Engineer: The target is an EthD domain-containing protein from the fungus Coleophoma, and the binder is a 69-residue minibinder. These are the two starting sequences.
Target: MPATVTLIYPLPTDTNAKPFDFTYYAEKHMPMVYEYWSSVGMTGYKVTKLEADSGYSTLCTLEWESAAAFRTAHSNQDVSTKIFGDIPNFSTVSPGIFVVGEVVASK
Starting design: GKELIEEFKEFLKKTDDEDEIEKKAKETLRELRKEVDNQEYYEFLGQLSSQMIKNGKFSFSLFNKIQKN

A model of the two together, with the target as the first chain:
């Protein structure tokens, strides 16, 4: 069953914090993630800038062949170290939501 | 660093209780925050999540609670 991994980054509570860096995320981070994970079941991704009054800056969805494929890929310590370690280059906060779900409908 | 992830891996092998895992992870992250920069902190989160999966003790609800520390 195809799966979606969902990450949502909240707006920082510190009003002096740098905003989410969409340019770095779209041009550096996500291409790196795709390079690591496209051979192990990641089939695509989408990055969405959320309206500021939502309380969140960013939605990222990763498309996967299955939830099991994501779990296996995520279990690779060396790759997960690099992907998580890149977070400070685009965000001052970790994702507030990080979940995987089975796709039950799409159009 | 390296010493903390190895200690956490040994803890995971001996512990099945989610509440104990949450407590240990939050304690470890709190101590780590005092000693390392943001890159090292997030590198450790990546290591932590991968080891939780390898030991069959990962859930998104648990990991999301750990991150909110």
């Amino acid at each position: 069953m195809p799966a979606t991994v969902t990450l949502i980054y909240p707006l920082p509570t510190d009003t002096n914090a740098k905003p989410f860096d969409f340019t770095y995320y779209a041009e550096k981070h996500m291409p790196m993630v795709y390079e690591y994970w496209s051979s192990v079941g990641m089939t695509g991704y989408k990055v969405t800038k959320l309206e500021a009054d939502s309380g969140y800056s960013t939605l990222c969805t990763l498309e996967w062949e299955s939830a099991a494929a994501f779990r296996t890929a995520h279990s690779n310590q060396d790759v997960s170290t690099k992907i998580f370690g890149d977070i400070p280059n685009f965000s001052t906060v970790s994702p507030g939501i990080f979940v995987v779900g089975e796709v039950v409908a799409s159009k | 660093g390296k010493e903390l992830i190895e200690e956490f891996k040994e803890f995971l092998k001996k512990t099945d209780d989610e509440d104990e895992i949450e407590k240990k992870a939050k304690e470890t992250l709190r101590e780590l925050r005092k000693e390392v920069d943001n890159q090292e902190y997030y590198e450790f989160l990546g290591q932590l999540s991968s080891q939780m999966i390898k030991n069959g003790k990962f859930s998104f609800s648990l990991f999301n609670k750990i991150q909110k520390n």
How does the binder sit?

Analyst: Its third and fourth helices do the work. Along helix 3, the binder's Y42 rests on the target's I87, P88 and S94, L45 on F84, Q47 on Q77 and T81, and S49 on H74. From helix 4, F60 and F63 reach target strand residues around F98. So the site is mixed: greasy around F84 and F98, polar along H74 to T81. Structures and binding changes here are all computed, not measured, so every outcome is a prediction.

Engineer: The first variant makes two edits in helix 3: Q to K at position 39, near the target's G85 and P88, and K to N at position 54, which lies against S75. What happens?

Analyst: The pair is predicted to be helpful, and it becomes the incumbent. K39 touches G85 and P88 as lightly as Q39 did. N54 swaps K54's loose contact for a side-chain H-bond to the backbone of S75, and nearby S50 gains H-bonds to S80 and to the backbone of H74. A short polar side chain plausibly suits this polar stretch, but the edits came together, so neither can take the credit.

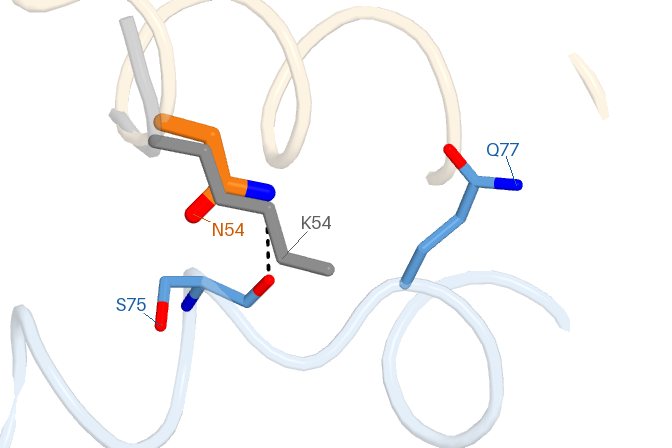
K to N at position 54, near target residues S75 and Q77, with the old side chain in gray, the new one in orange and the target in blue. These views use one predicted model apiece and draw its polar contacts as dashes; some don't hold up in repeat predictions, and the text doesn't count them.

Engineer: On that incumbent, try I to W at position 53. I53 lies against the target's H74 and S75. Does a larger aromatic do more?

Analyst: No, this edit is predicted to be strongly harmful, and the incumbent stays. W53 keeps both contacts, adds R71 and even forms an H-bond to H74. Against that, Y42 loses its H-bond to S94. The listed contacts don't account for so large a drop; the sheer bulk of tryptophan may be hard to accommodate here.

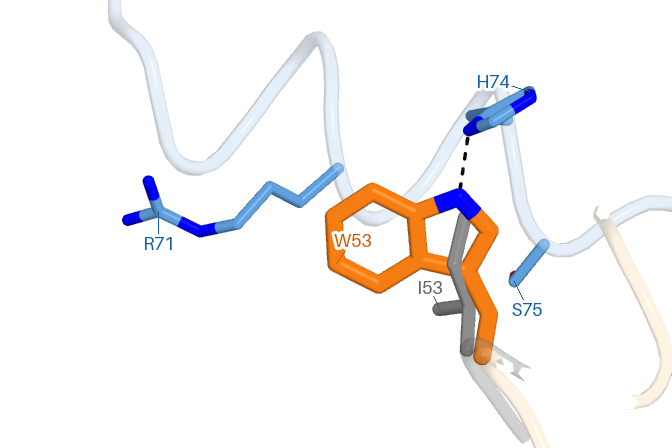
I to W at position 53, with target residues R71, H74 and S75.

Engineer: What about S to T at position 50? In the incumbent, S50 H-bonds to S80 and to the backbone of H74, and lies against S75 and Q77.

Analyst: Even this small edit is predicted to be harmful, so it isn't carried forward. T50 keeps every one of those contacts, and the only recorded loss is at a distance, the H-bond from Y42 to S94. One possible reason is that threonine's extra methyl group is unwelcome in a snug spot.

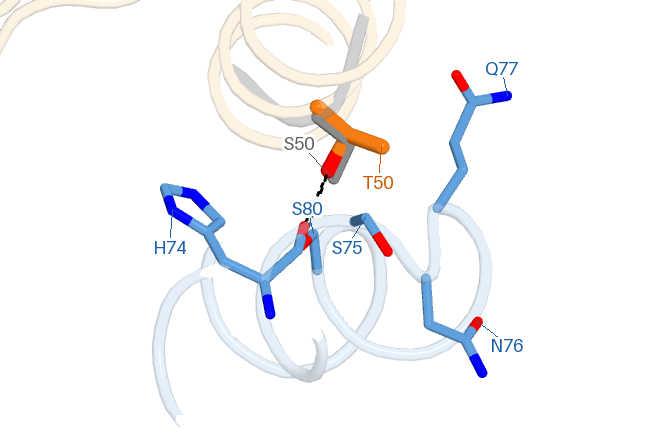
S to T at position 50, with target residues H74, S75, N76, Q77 and S80.

Engineer: Now helix 4: Q to M at position 67, where Q67 rests on the target's S94.

Analyst: That one is predicted to be helpful and becomes the new incumbent. M67 still meets S94 and now reaches P95 and F98 as well. Methionine is nonpolar, as are proline and phenylalanine, which probably explains the gain.

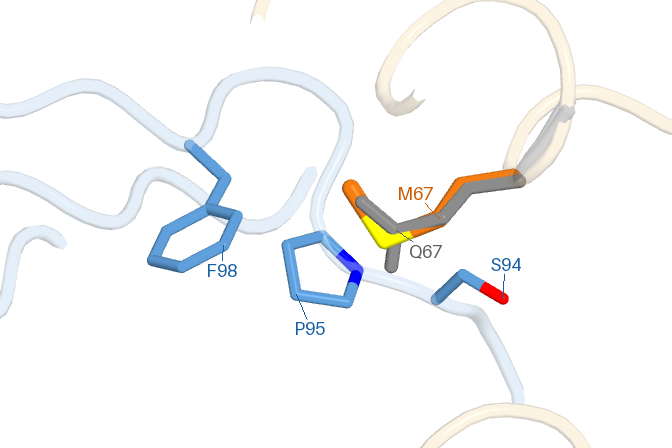
Q to M at position 67, with target residues S94, P95 and F98.

Engineer: Back in helix 3, Q47 lies across the target's Q77 and T81. How does Q to F at position 47 fare?

Analyst: Badly: the edit is predicted to be strongly harmful, and the incumbent holds. F47 stays on Q77 but leaves T81. Elsewhere, N38 loses P88, Y42 its H-bond to S94, and S50 its H-bond to the backbone of H74. New contacts from K9 and S49 don't make up for this. Phenylalanine can't offer H-bonds to two polar neighbors, a likely part of the problem.

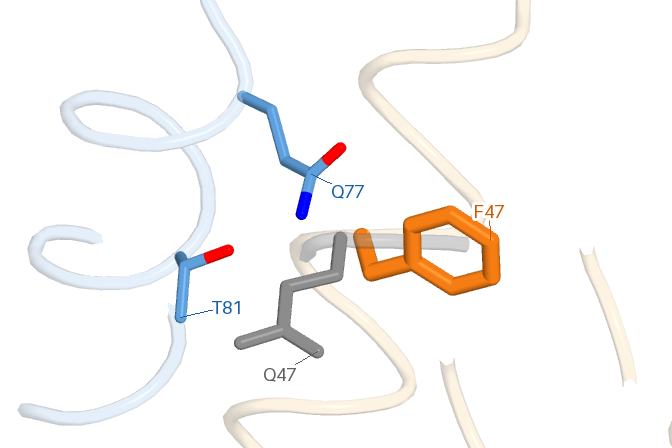
Q to F at position 47, with target residues Q77 and T81.

Engineer: The next variant trims two greasy residues: L to V at position 45, which sits on the target's F84, and F to L at position 60, which covers F98, V99 and V100.

Analyst: Together they are predicted to be harmful, and neither is kept. Both new side chains touch the same residues as before. The recorded losses lie elsewhere: M67 comes away from S94 and P95, and Y42 drops its H-bond to S94, while I53 and F58 pick up R71. Smaller side chains may simply cover less nonpolar surface, but the variant can't say which edit matters more.

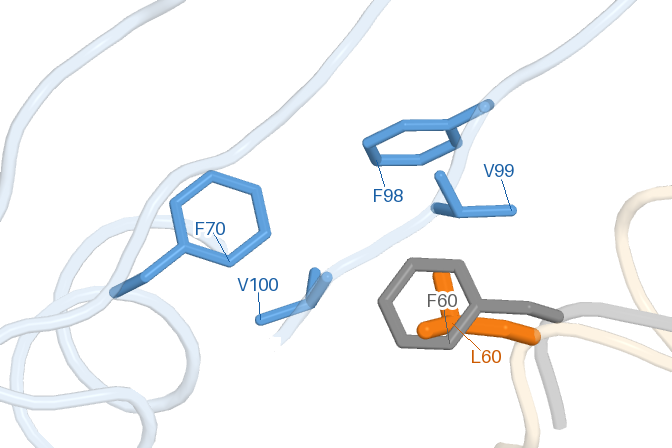
F to L at position 60, with target residues F70, F98, V99 and V100.

Engineer: Position 47 again, this time Q to Y, paired with F to S at position 58, a loop residue lying on the target's H74.

Analyst: This pair is predicted to be strongly harmful, so the incumbent is unchanged. Y47 keeps Q77 and loses T81, just as F47 did, and S58 has no steady contact with the target at all. S50 also loses both its H-bonds, and Y42 its own to S94. Losing the aromatic ring at position 58 could contribute, but the two effects can't be separated.

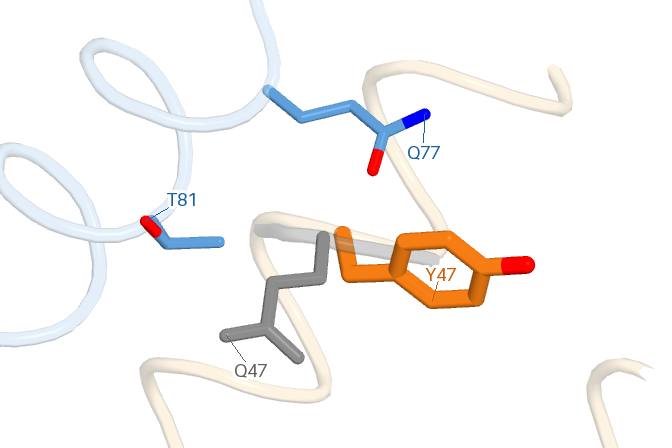
Q to Y at position 47, with target residues Q77 and T81.

Engineer: Then N to D at position 38, which rests on the target's P88, along with G to S at position 46, close to S80 and F84.

Analyst: The combination is predicted to be harmful and is dropped. S46 does gain H-bonds to the backbones of S80 and T81, and D38 stays on P88. However, Q47 loses T81, S49 its H-bond to H74, and S50 its H-bond to the backbone of H74. New H-bonds at one position seem to come at its neighbors' expense, though the share owed to D38 is unknown.

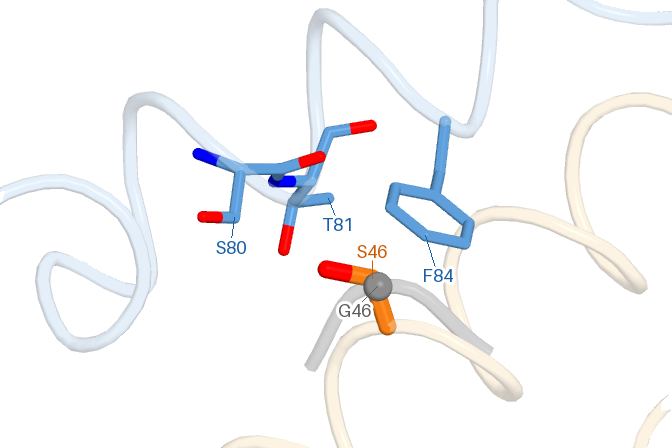
G to S at position 46, with target residues S80, T81 and F84.

Engineer: And N to A at position 38, on its own?

Analyst: Here the edit is predicted to be helpful, and A38 joins the incumbent. The contact itself, against P88, is the same before and after. A reasonable inference is that a small nonpolar side chain suits proline better than a polar amide does.

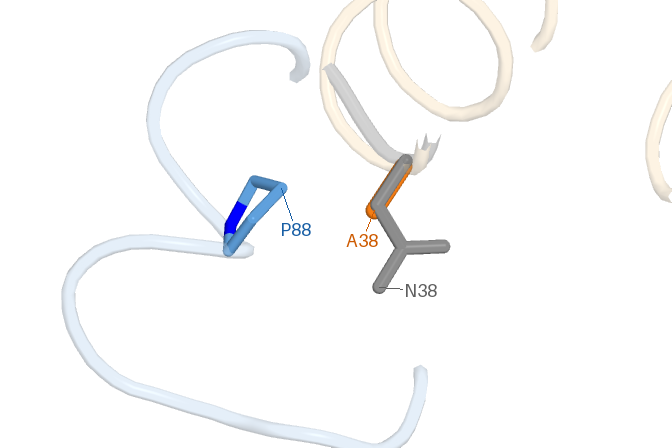
N to A at position 38, with target residue P88.

Engineer: In helix 4, F63 lies between the target's F84 and F98, and K68 sits near G96. The variant changes F to Y at position 63 and K to R at position 68.

Analyst: Expect a large loss: the pair is predicted to be strongly harmful, and the incumbent stays. Y63 keeps F98 but gives up F84, and R68 has no steady contact. Y42, S49 and S50 each lose a contact too. Tyrosine's added hydroxyl is probably a poor match for two phenylalanines, although K68R came along with it.

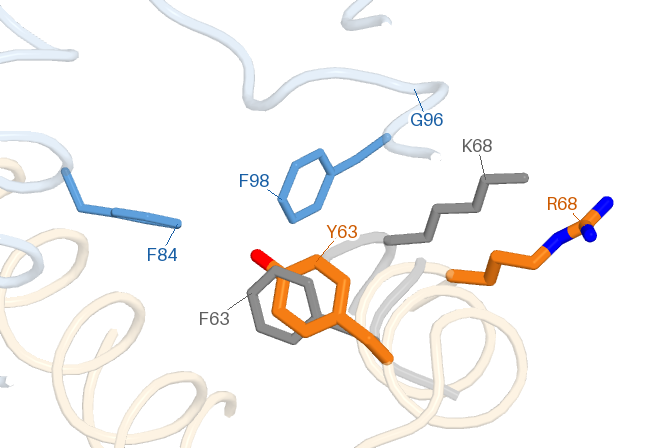
F to Y at position 63 and K to R at position 68, with target residues F84, G96 and F98.

Engineer: E43 rests on the target's T81. Would an aromatic serve better there, with E to Y at position 43?

Analyst: It is predicted to be strongly harmful, so E43 remains. Y43 still touches T81, and F60 gains F70, but S49 leaves H74 and S50 leaves S75. The edit removes a negative charge and adds bulk, and either could be what upsets the neighbors.

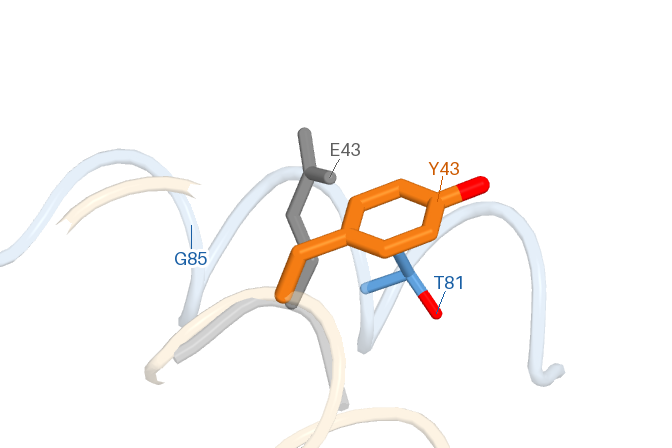
E to Y at position 43, with target residues T81 and G85.

Engineer: Same position, E to P?

Analyst: Also predicted to be strongly harmful, and rejected. P43 shifts from T81 to G85, and S49 again loses H74. Proline fits poorly within a helix, so the helix itself may be disturbed.

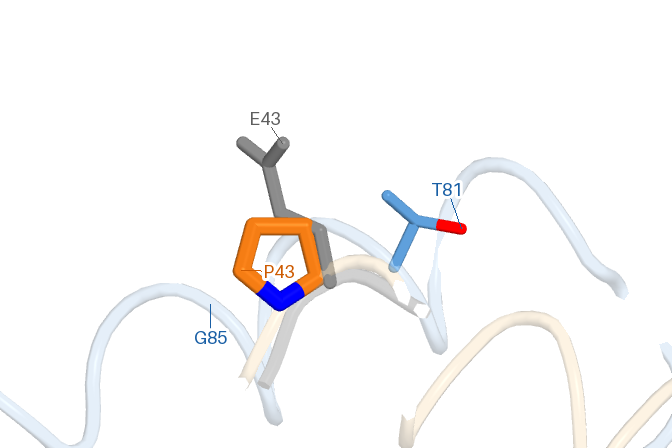
E to P at position 43, with target residues T81 and G85.

Engineer: Now a double edit in the polar stretch: Q to E at position 47 and S to L at position 50.

Analyst: Strongly harmful, according to the prediction, and the incumbent stands. E47 forms an H-bond to Q77 but loses T81. L50 touches S75, N76 and Q77, yet both of S50's H-bonds are gone, as are those of Q51 to Q77 and N54 to the backbone of S75. Leucine can't replace serine's H-bonds, a likely factor, but the edits aren't isolated.

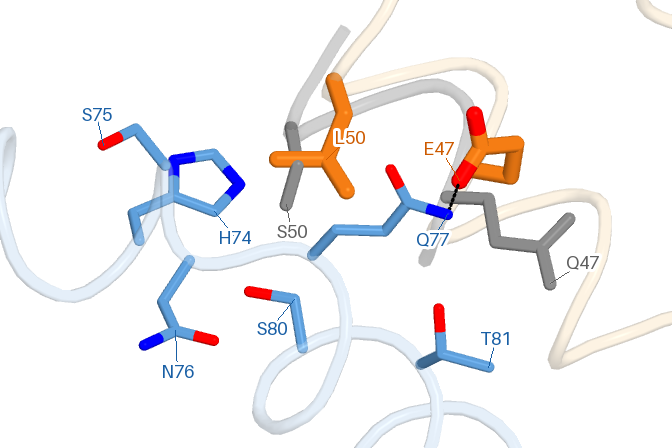
S to L at position 50 and Q to E at position 47, with target residues H74, S75, N76, Q77, S80 and T81.

Engineer: One more at position 43, E to V.

Analyst: This is predicted to be harmful, though less so than tyrosine or proline, and it isn't kept. V43 holds on to T81, while S49 loses H74 once more. All three replacements remove the glutamate's charge, which may be worth having here.

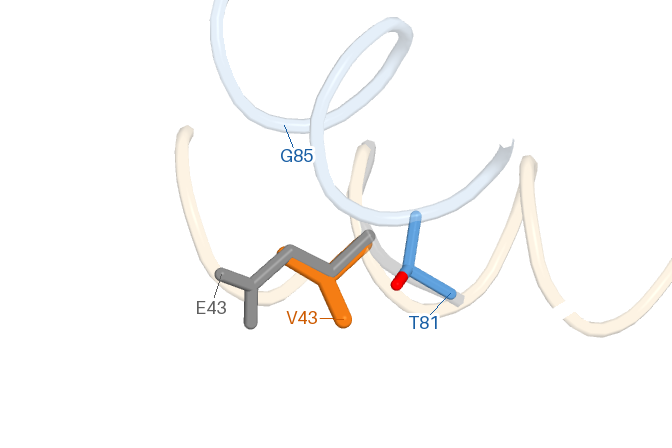
E to V at position 43, with target residues T81 and G85.

Engineer: What if M goes back to Q at position 67, now that A38 is in place?

Analyst: The reversal is predicted to be harmful, so M67 stays. Q67 only grazes S94, P95 and F98, and Y42 loses its H-bond to S94, while Q47 gains one to T81. This agrees with the earlier gain: a nonpolar side chain appears to suit P95 and F98.

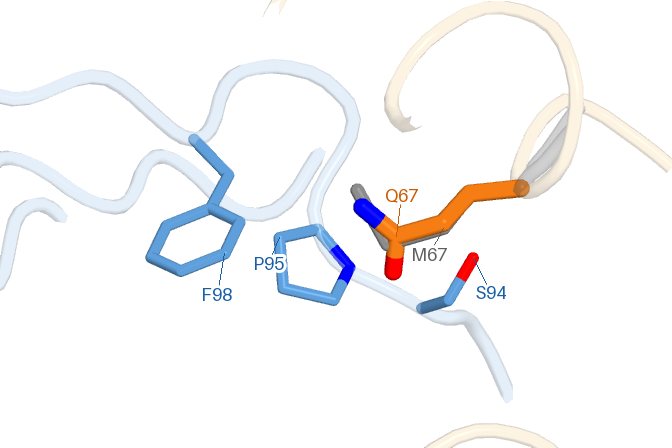
M to Q at position 67, with target residues S94, P95 and F98.

Engineer: L45 still rests on the target's F84. Consider L to K at position 45.

Analyst: That edit is predicted to be harmful, and the incumbent is unchanged. K45 leaves F84 and forms an H-bond to S94 instead. S50 loses both its H-bonds, and M67 loses P95. Swapping a greasy side chain for a charged one beside a phenylalanine is the probable cause.

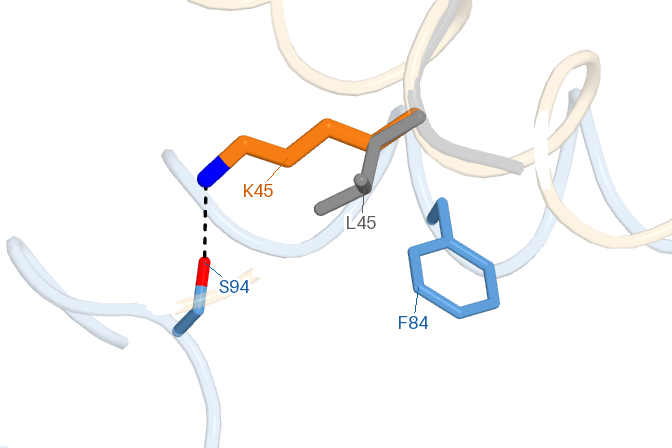
L to K at position 45, with target residues F84 and S94.

Engineer: And S to H at position 50?

Analyst: Predicted to be strongly harmful, so S50 is retained. H50 makes H-bonds to Q77 and to the backbone of S75, but gives up those to S80 and the backbone of H74. S49 loses H74 entirely, and Q47 loses Q77. Histidine is polar too, so its greater size is the likelier trouble.

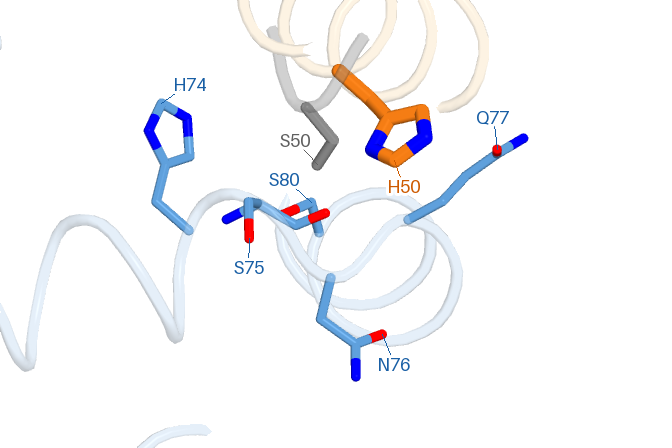
S to H at position 50, with target residues H74, S75, N76, Q77 and S80.

Engineer: Where does that leave the best design?

Analyst: It is the incumbent carrying A38, K39, N54 and M67, predicted to bind far better than the start. Whether it binds in reality is unknown.
Final design: GKELIEEFKEFLKKTDDEDEIEKKAKETLRELRKEVDAKEYYEFLGQLSSQMINNGKFSFSLFNKIMKN

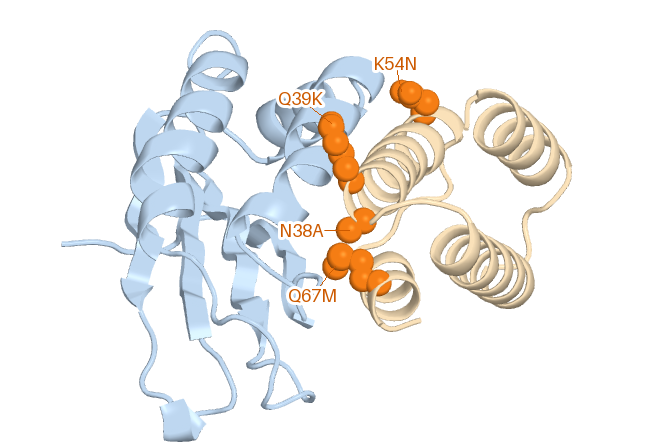
The whole final complex, with the target in pale blue, the binder in pale orange and the side chains that differ from the start as orange spheres.

Engineer: So what does this target want from a binder?

Analyst: The predictions favor matching each patch in kind. Around F84, P95 and F98, use nonpolar side chains: L45, F63 and M67. Lysine at 45 and glutamine at 67 each fare worse alone; tyrosine at 63 was tried only alongside K68R. F60 on the strand residues F98 to V100 also looks worth keeping, though its one test was shared with L45V. At P88, small, nonpolar A38 is favored over asparagine.

Along H74 to T81, keep side chains polar and compact. S50 is the most exacting: threonine and histidine each do worse, as does leucine paired with Q47E. Q47 should stay, since phenylalanine is strongly harmful and tyrosine and glutamate fail in pairs. E43 outperforms tyrosine, proline and valine, and I53 outperforms tryptophan. N54 is a reasonable choice by S75, but its benefit was never separated from K39's.

Above all, avoid judging an edit by its own new contacts. W53 and H50 both gain H-bonds and are still predicted to be strongly harmful.